The target is a SnoaL-like domain-containing protein from Actinomycetes: MTIQEARRRLEQYFAEHPPALSGQLYIGSEWWEDADDYLPYWGAREYIVDGRLEFNRMDNLAIFIDKRTGEVRREYFTPNFDKIAGMTRVDAPDA

The starting binder is a nanobody: QVQLVETGGGLVQPGGSLKLSCAASGSVFLINRMGWYRQAPGKQRELVATMNSRLVPYSEDSVKGRFTISRDNAKNTVYLQMNSLKPEDTAVYYCNAILKFDSGLHYWGQGTQVTVSS

The site combines the target's aromatic W32, Y41, Y47, F77 and F81 with aliphatic residues such as I48, V49, L53 and I84, and polar ones such as E30, N56 and N60. Numbering runs sequentially along each chain, without an antibody scheme. All structures and binding effects here are computed, and none is an experimental finding. Each variant mutates the template, the best binder so far, and is compared with it.

Binder R54 in CDR2 hydrogen-bonds to target Y26 and touches V49, while F101 in CDR3 nestles among target W32, L39, Y41, F77 and I84. What do R54->H and F101->I do together?

Prediction: Affinity falls sharply, and no reliable binding mode emerges. Isoleucine may fill the aromatic pocket poorly, and histidine has less reach than arginine, but either mutation could be responsible.

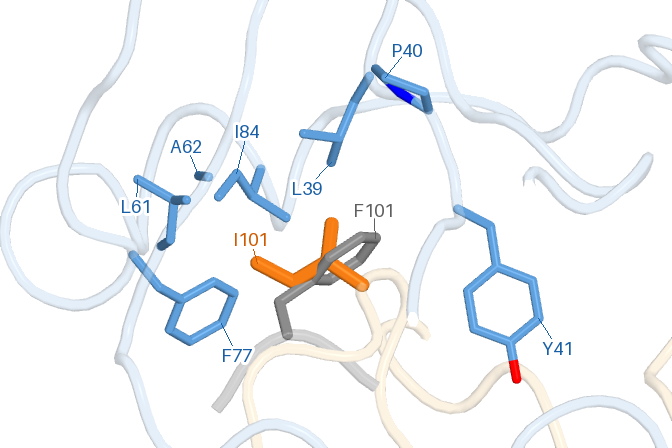
F101->I near target L39, Y41, F77 and I84, with the old side chain gray, the new one orange and target residues blue. The close-ups each come from a single predicted structure, whose polar contacts are dashed; only those that persist from model to model count as bonds in the text.

Binder N32 in CDR1 hydrogen-bonds to target Y41, and S103 in CDR3 to target N56. How does a variant with N32->W and S103->Q fare?

Prediction: It comes out far behind, with its placement uncertain. Both side chains grow, so crowding at either position is plausible.

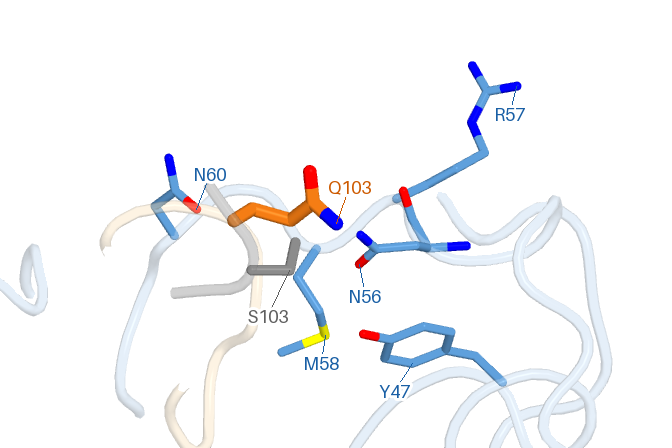
S103->Q laid onto the template's pose, near target Y47, N56 and N60.

Binder K100 in CDR3 lies against target W32 and Y41. What happens when K100->R accompanies N32->H, at the residue bonded to target Y41?

Prediction: Affinity is essentially unchanged, and the template stays. Binder H32 keeps the bond and lies against target Y41, Y47 and I48. R100 retains lysine's contacts and forms a salt bridge with target E30. The added contacts bring no net gain, though opposing effects could be hidden in the pair.

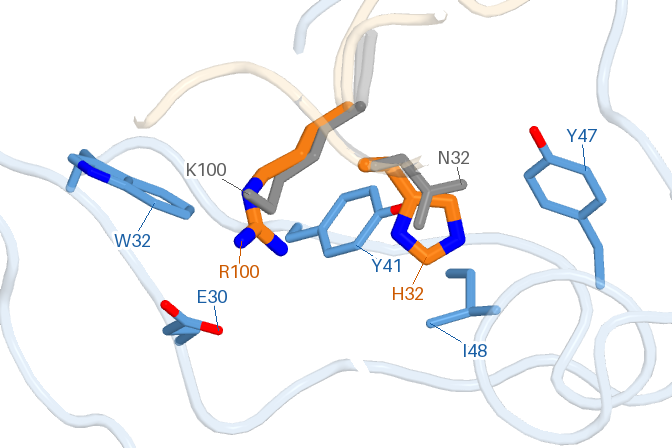
K100->R and N32->H with target E30, W32, Y41, Y47 and I48.

Binder N52 in CDR2 hydrogen-bonds to the backbone of target I48 and V49, and L99 in CDR3 touches target F77. What follows from N52->Q with L99->Y?

Prediction: The pair is expected to reduce affinity greatly, and the complex cannot be modelled with confidence. Glutamine may overshoot the backbone groups, or tyrosine may be too bulky beside F77.

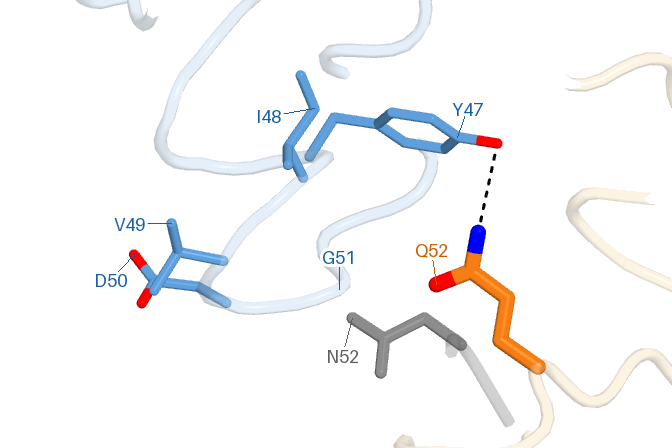
N52->Q beside target I48, V49 and D50.

Binder F101 occupies the hydrophobic pocket, while G104, also in CDR3, only grazes target N60. What is the effect of F101->E with G104->N?

Prediction: Affinity drops steeply, with no dependable pose. Burying a carboxylate among nonpolar side chains is usually costly, making glutamate the likelier cause, although it is not tested alone.

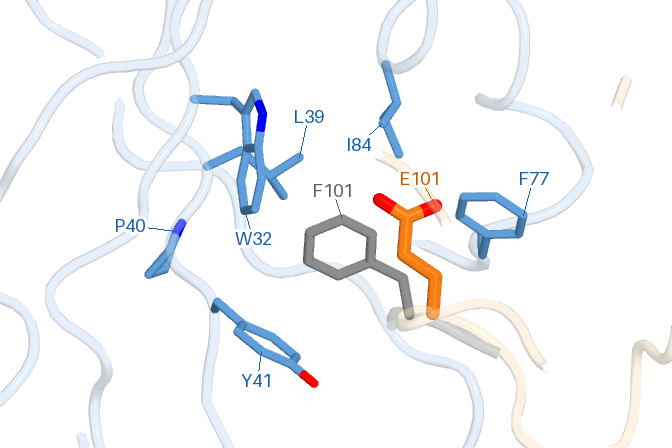
F101->E laid onto the template's pose, among target W32, L39, Y41, F77 and I84.

What does N32->H do by itself, replacing the binder asparagine that hydrogen-bonds to target Y41?

Prediction: It is expected to enhance affinity, and H32 enters the template. Histidine preserves the bond and adds contact with target Y47 and I48, probably because its compact ring offers both polar atoms and a flat face. By comparison, K100->R appears to have offset this benefit earlier.

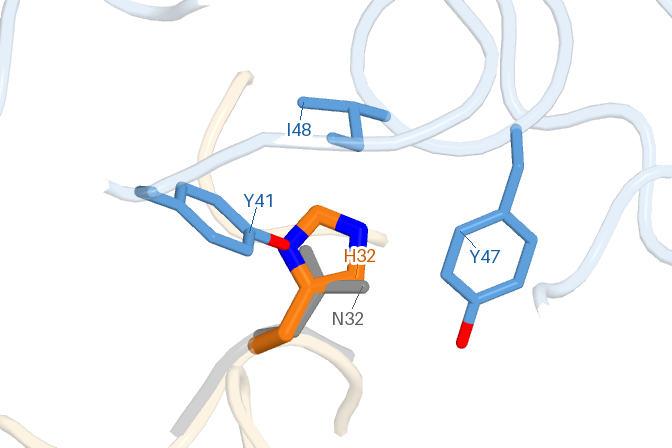
N32->H beside target Y41, Y47 and I48.

Binder F29 in CDR1 rests against target W32 and A85, and K100 against target Y41. How does the binder respond to F29->S with K100->A?

Prediction: This variant falls far behind and has no well-defined pose. Both mutations remove nonpolar surface, and alanine also removes a charge, so their shares of the loss are unclear.

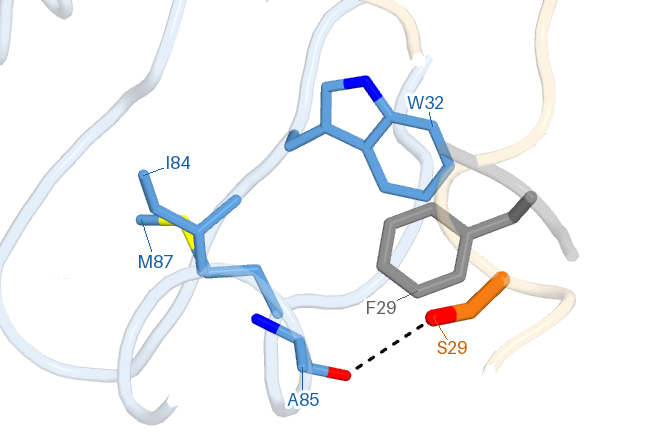
F29->S near target W32, I84 and A85.

Binder V56 in CDR2 brushes target V49, D50 and G51, while S103 bonds to target N56. What comes of V56->Y and S103->F?

Prediction: Affinity falls heavily, leaving the binding mode unresolved. Phenylalanine cannot make serine's side-chain bond. Both variants that enlarge binder position 103 fare badly, suggesting limited room, but each carries a second mutation.

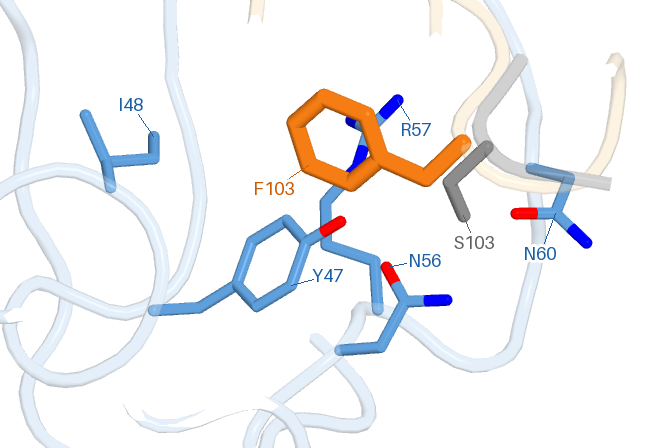
S103->F near target Y47, N56 and N60.

Binder R33 in CDR1 lies along target Y47 and L53, and N52 bonds to the backbone of target I48. Where do R33->T and N52->Y leave the design?

Prediction: It ends up far behind. T33 makes no persistent contact, and Y52 trades the backbone bond for contact with target G51 and L53. Binder H32 and R54 lose their bonds to target Y41 and Y26, respectively. New contacts, including a salt bridge from K100 to target E30, apparently cannot compensate.

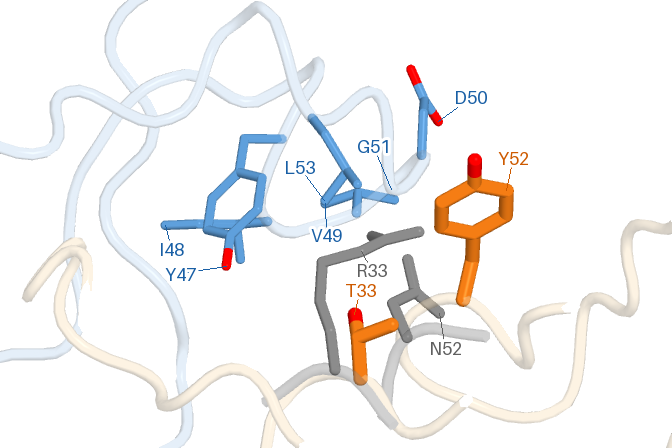
N52->Y and R33->T with target Y47, I48, G51 and L53.

What if R33->Y alone replaces the binder arginine against target Y47 and L53?

Prediction: Affinity falls. Tyrosine keeps those contacts, adds target G51 and hydrogen-bonds to the backbone of target Y47 and R52. However, binder N52 loses its bond to target I48, and S103 its bond to target N56. Accommodating the ring may disturb the neighboring loops.

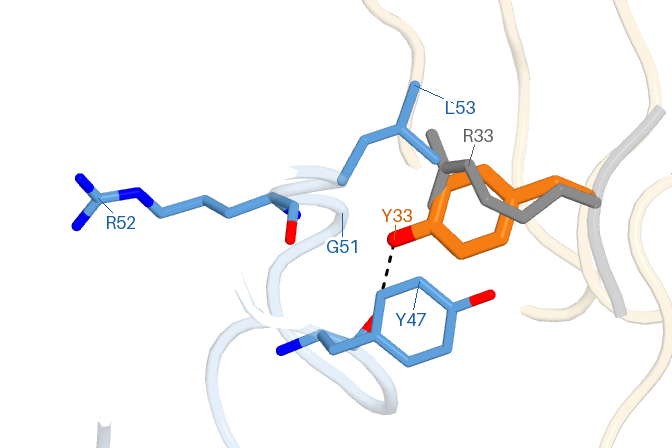
R33->Y with target Y47, G51, R52 and L53.

Binder K100 leans on target Y41. What does K100->Y do?

Prediction: This single mutation is expected to reduce affinity sharply, and no trustworthy pose remains. A rigid, neutral ring seems a poor substitute for a flexible, positive side chain near target E30.

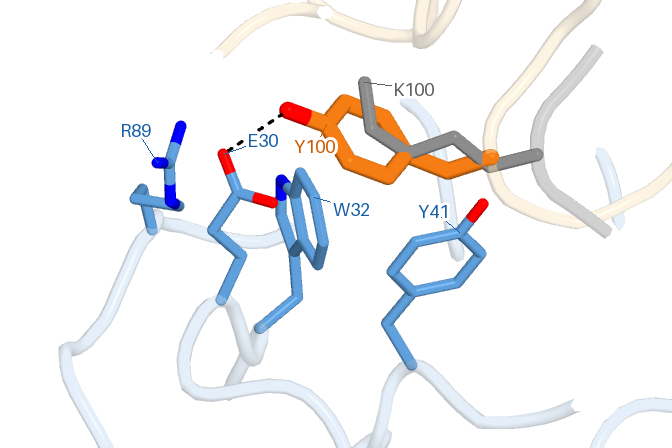
K100->Y near target E30, W32 and Y41.

Binder R33 touches target Y47 and L53, and Y58 in CDR2 also touches L53. How does R33->Y fare alongside Y58->S?

Prediction: The variant comes out behind. Y33 makes the same contacts as before, while S58 merely skims target G51. Binder S103 again loses target N56, and D102 moves from target N60 and F77 to Y47. Since R33->Y alone also loses ground, serine's effect is uncertain.

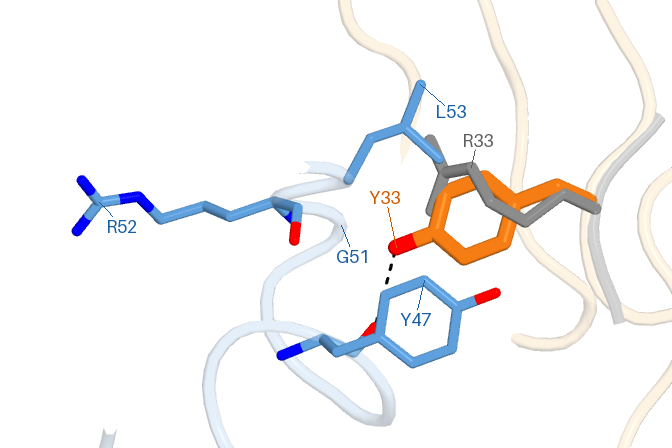
R33->Y beside target Y47, G51, R52 and L53.

What about R33->I, which puts a branched hydrocarbon in place of the binder arginine against target Y47 and L53?

Prediction: Affinity declines, although isoleucine keeps both contacts. Binder H32 gains a bond to the backbone of target I48, but S103 once more loses its bond to target N56. That recurring loss hints that binder position 33 influences how CDR3 sits.

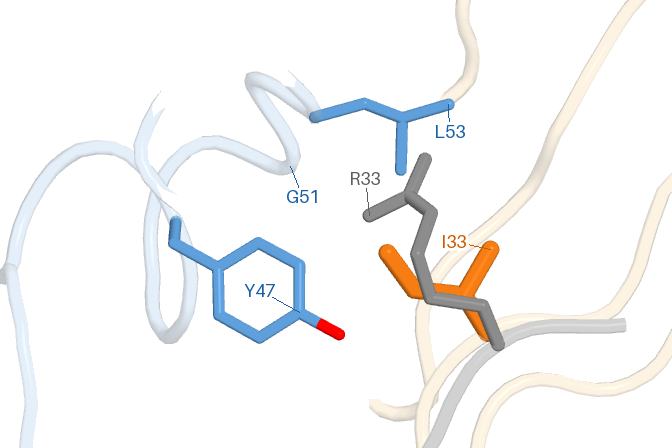
R33->I near target Y47, G51 and L53.

Binder R54 bonds to target Y26 and touches V49, whereas G104 has no lasting contact. What results from R54->Y with G104->T?

Prediction: Affinity rises, and both mutations join the template. Y54 keeps the Y26 bond and covers target I48 as well as V49, while binder H32 gains a bond to the I48 backbone. T104 makes no consistent contact. Tyrosine's ring on this nonpolar patch is the more visible explanation, but threonine could help by shaping CDR3.

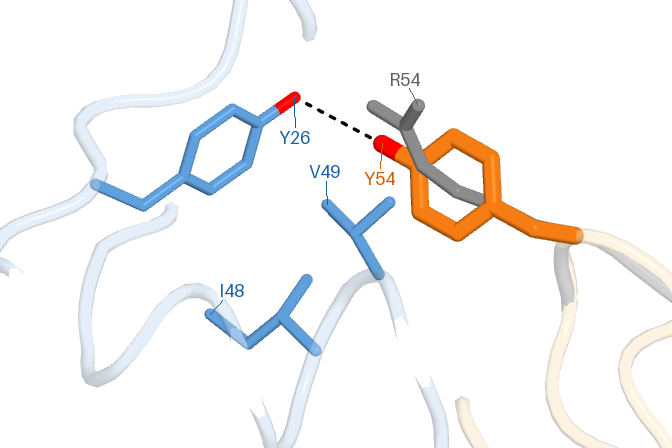
R54->Y with target Y26, I48 and V49.

Binder L105 in CDR3 sits against target F77. What is the effect of L105->R?

Prediction: Affinity holds about level, so the template keeps leucine. Arginine exchanges the F77 contact for a hydrogen bond to target T78, and binder T104 now touches target M58. The trade appears roughly even.

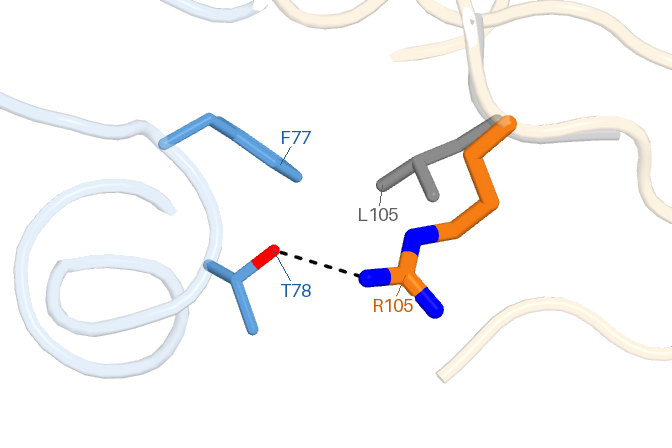
L105->R beside target F77 and T78.

In the current template, binder R33 touches target L53, and S103 bonds to target N56 and N60. What do R33->V and S103->G do?

Prediction: The pair comes out ahead and is carried forward. V33 contacts target Y47 and L53, and G103 bonds to target N56 through its backbone. The gain comes despite binder H32 and Y54 losing their bonds to target Y41 and Y26. Glycine may let CDR3 keep hold of N56 when position 33 changes, but neither mutation is isolated.

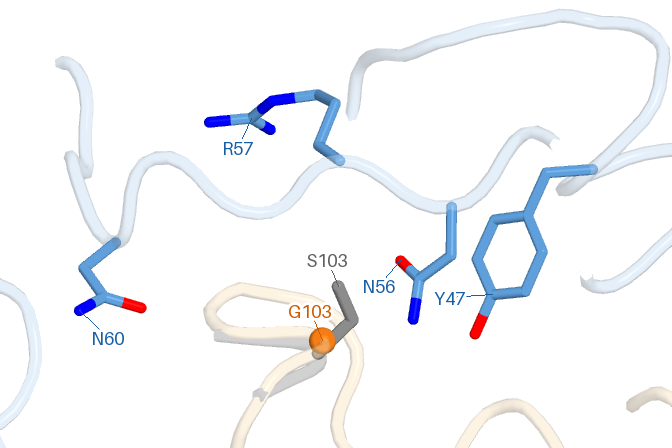
S103->G near target Y47, N56 and N60.

Binder K100 now forms a salt bridge with target E30 and touches Y41. What happens with K100->A alone?

Prediction: Affinity falls steeply. Alanine still touches Y41, but the salt bridge is gone, and new hydrogen bonds from binder H32 to target Y41 and binder Y54 to target E30 do not make up for it. Taken with the tyrosine and arginine variants, this suggests a need for a long, positive side chain.

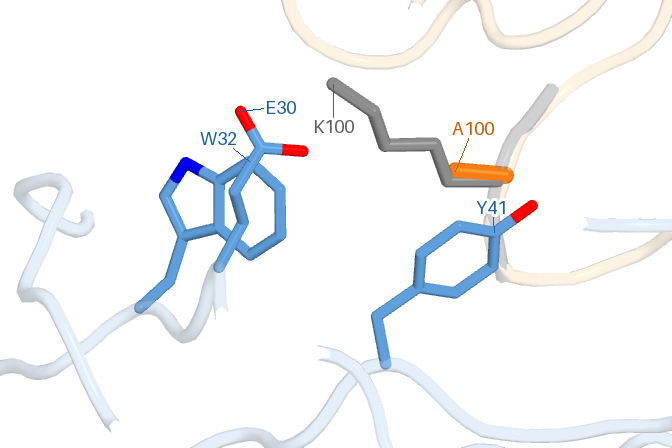
K100->A with target E30, W32 and Y41.

Binder L30 in CDR1 touches target F77 and F81, and L105 also touches F77. How do L30->I and L105->F affect the design?

Prediction: Together they are expected to reduce affinity greatly. F105 reaches both target rings, while I30 loses regular contact. Isoleucine's branching near the backbone may fit poorly, or the larger F105 may displace it.

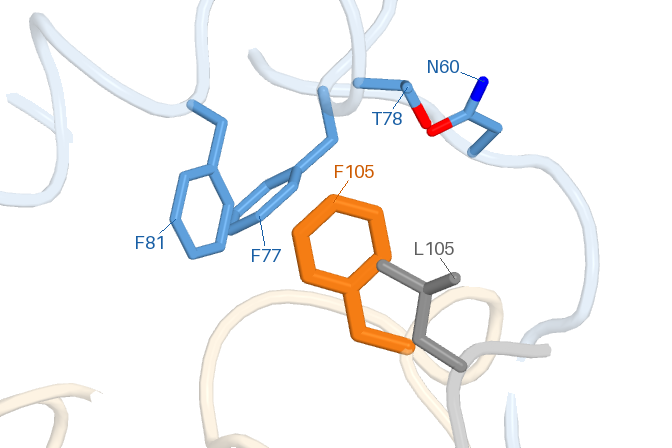
L105->F near target N60, F77, T78 and F81.

Binder F29 rests against target W32 and A85, while H32 touches target Y41, Y47 and I48 and bonds to the I48 backbone. What follows from F29->S with H32->N?

Prediction: The variant finishes far behind. S29 hardly reaches target W32, and N32 bonds to target Y41 and Y47 but gives up I48. Losing both rings probably weakens CDR1's packing, even though binder L30 picks up target A85. The reversal at position 32 agrees with histidine's earlier advantage, and serine's share is unknown.

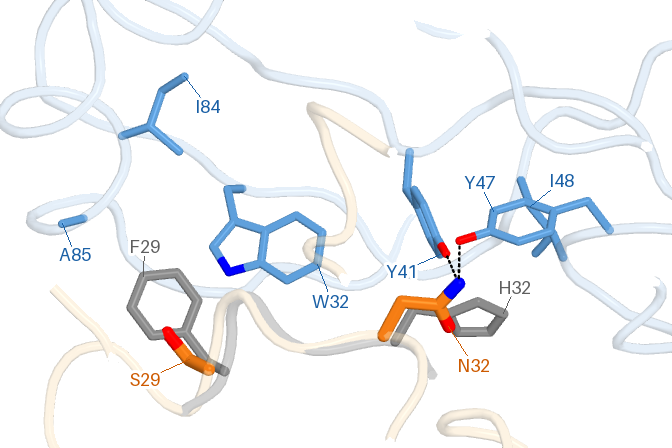
H32->N and F29->S with target W32, Y41, Y47, I48 and A85.

The best design overall carries N32->H, R33->V, R54->Y, S103->G and G104->T. It comes out far ahead of the starting binder in the prediction, with a confidently modelled interface.

Its sequence is: QVQLVETGGGLVQPGGSLKLSCAASGSVFLIHVMGWYRQAPGKQRELVATMNSYLVPYSEDSVKGRFTISRDNAKNTVYLQMNSLKPEDTAVYYCNAILKFDGTLHYWGQGTQVTVSS

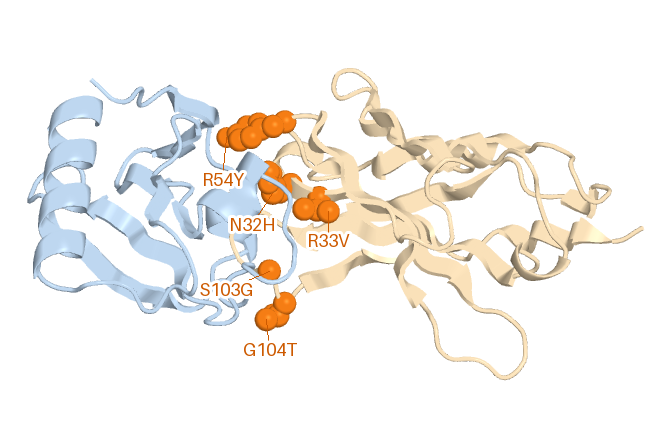
The final complex, with the target pale blue, the binder pale orange and side chains that differ from the start as orange spheres.

For this target, the predictions favor a hydrophobic core with a few well-placed polar contacts. Binder F101 fills the pocket of target W32, L39, Y41, F77 and I84, flanked by binder F29 against target W32 and A85, and binder L30, L99 and L105 against target F77. Single mutations give the clearest guidance: histidine at binder position 32, against target Y41, Y47 and I48, and lysine at 100, within reach of target E30.

Paired mutations support, less firmly, binder Y54 over target I48 and V49, V33 against target Y47 and L53, and N52 bonded to the target backbone. They also favor G103 beside target N56, and T104, which bonds to target N60 in the final design. Position 105 tolerates arginine.

The predictions argue against neutral replacements for binder K100 and against tyrosine or isoleucine at 33, at least with serine at 103. Bulk at 103 and replacements for F29, L30, N52 or F101 also look risky, though these are tested only in pairs. Extra contacts alone are a poor guide, since a new side chain can gain them while the neighboring loops lose theirs.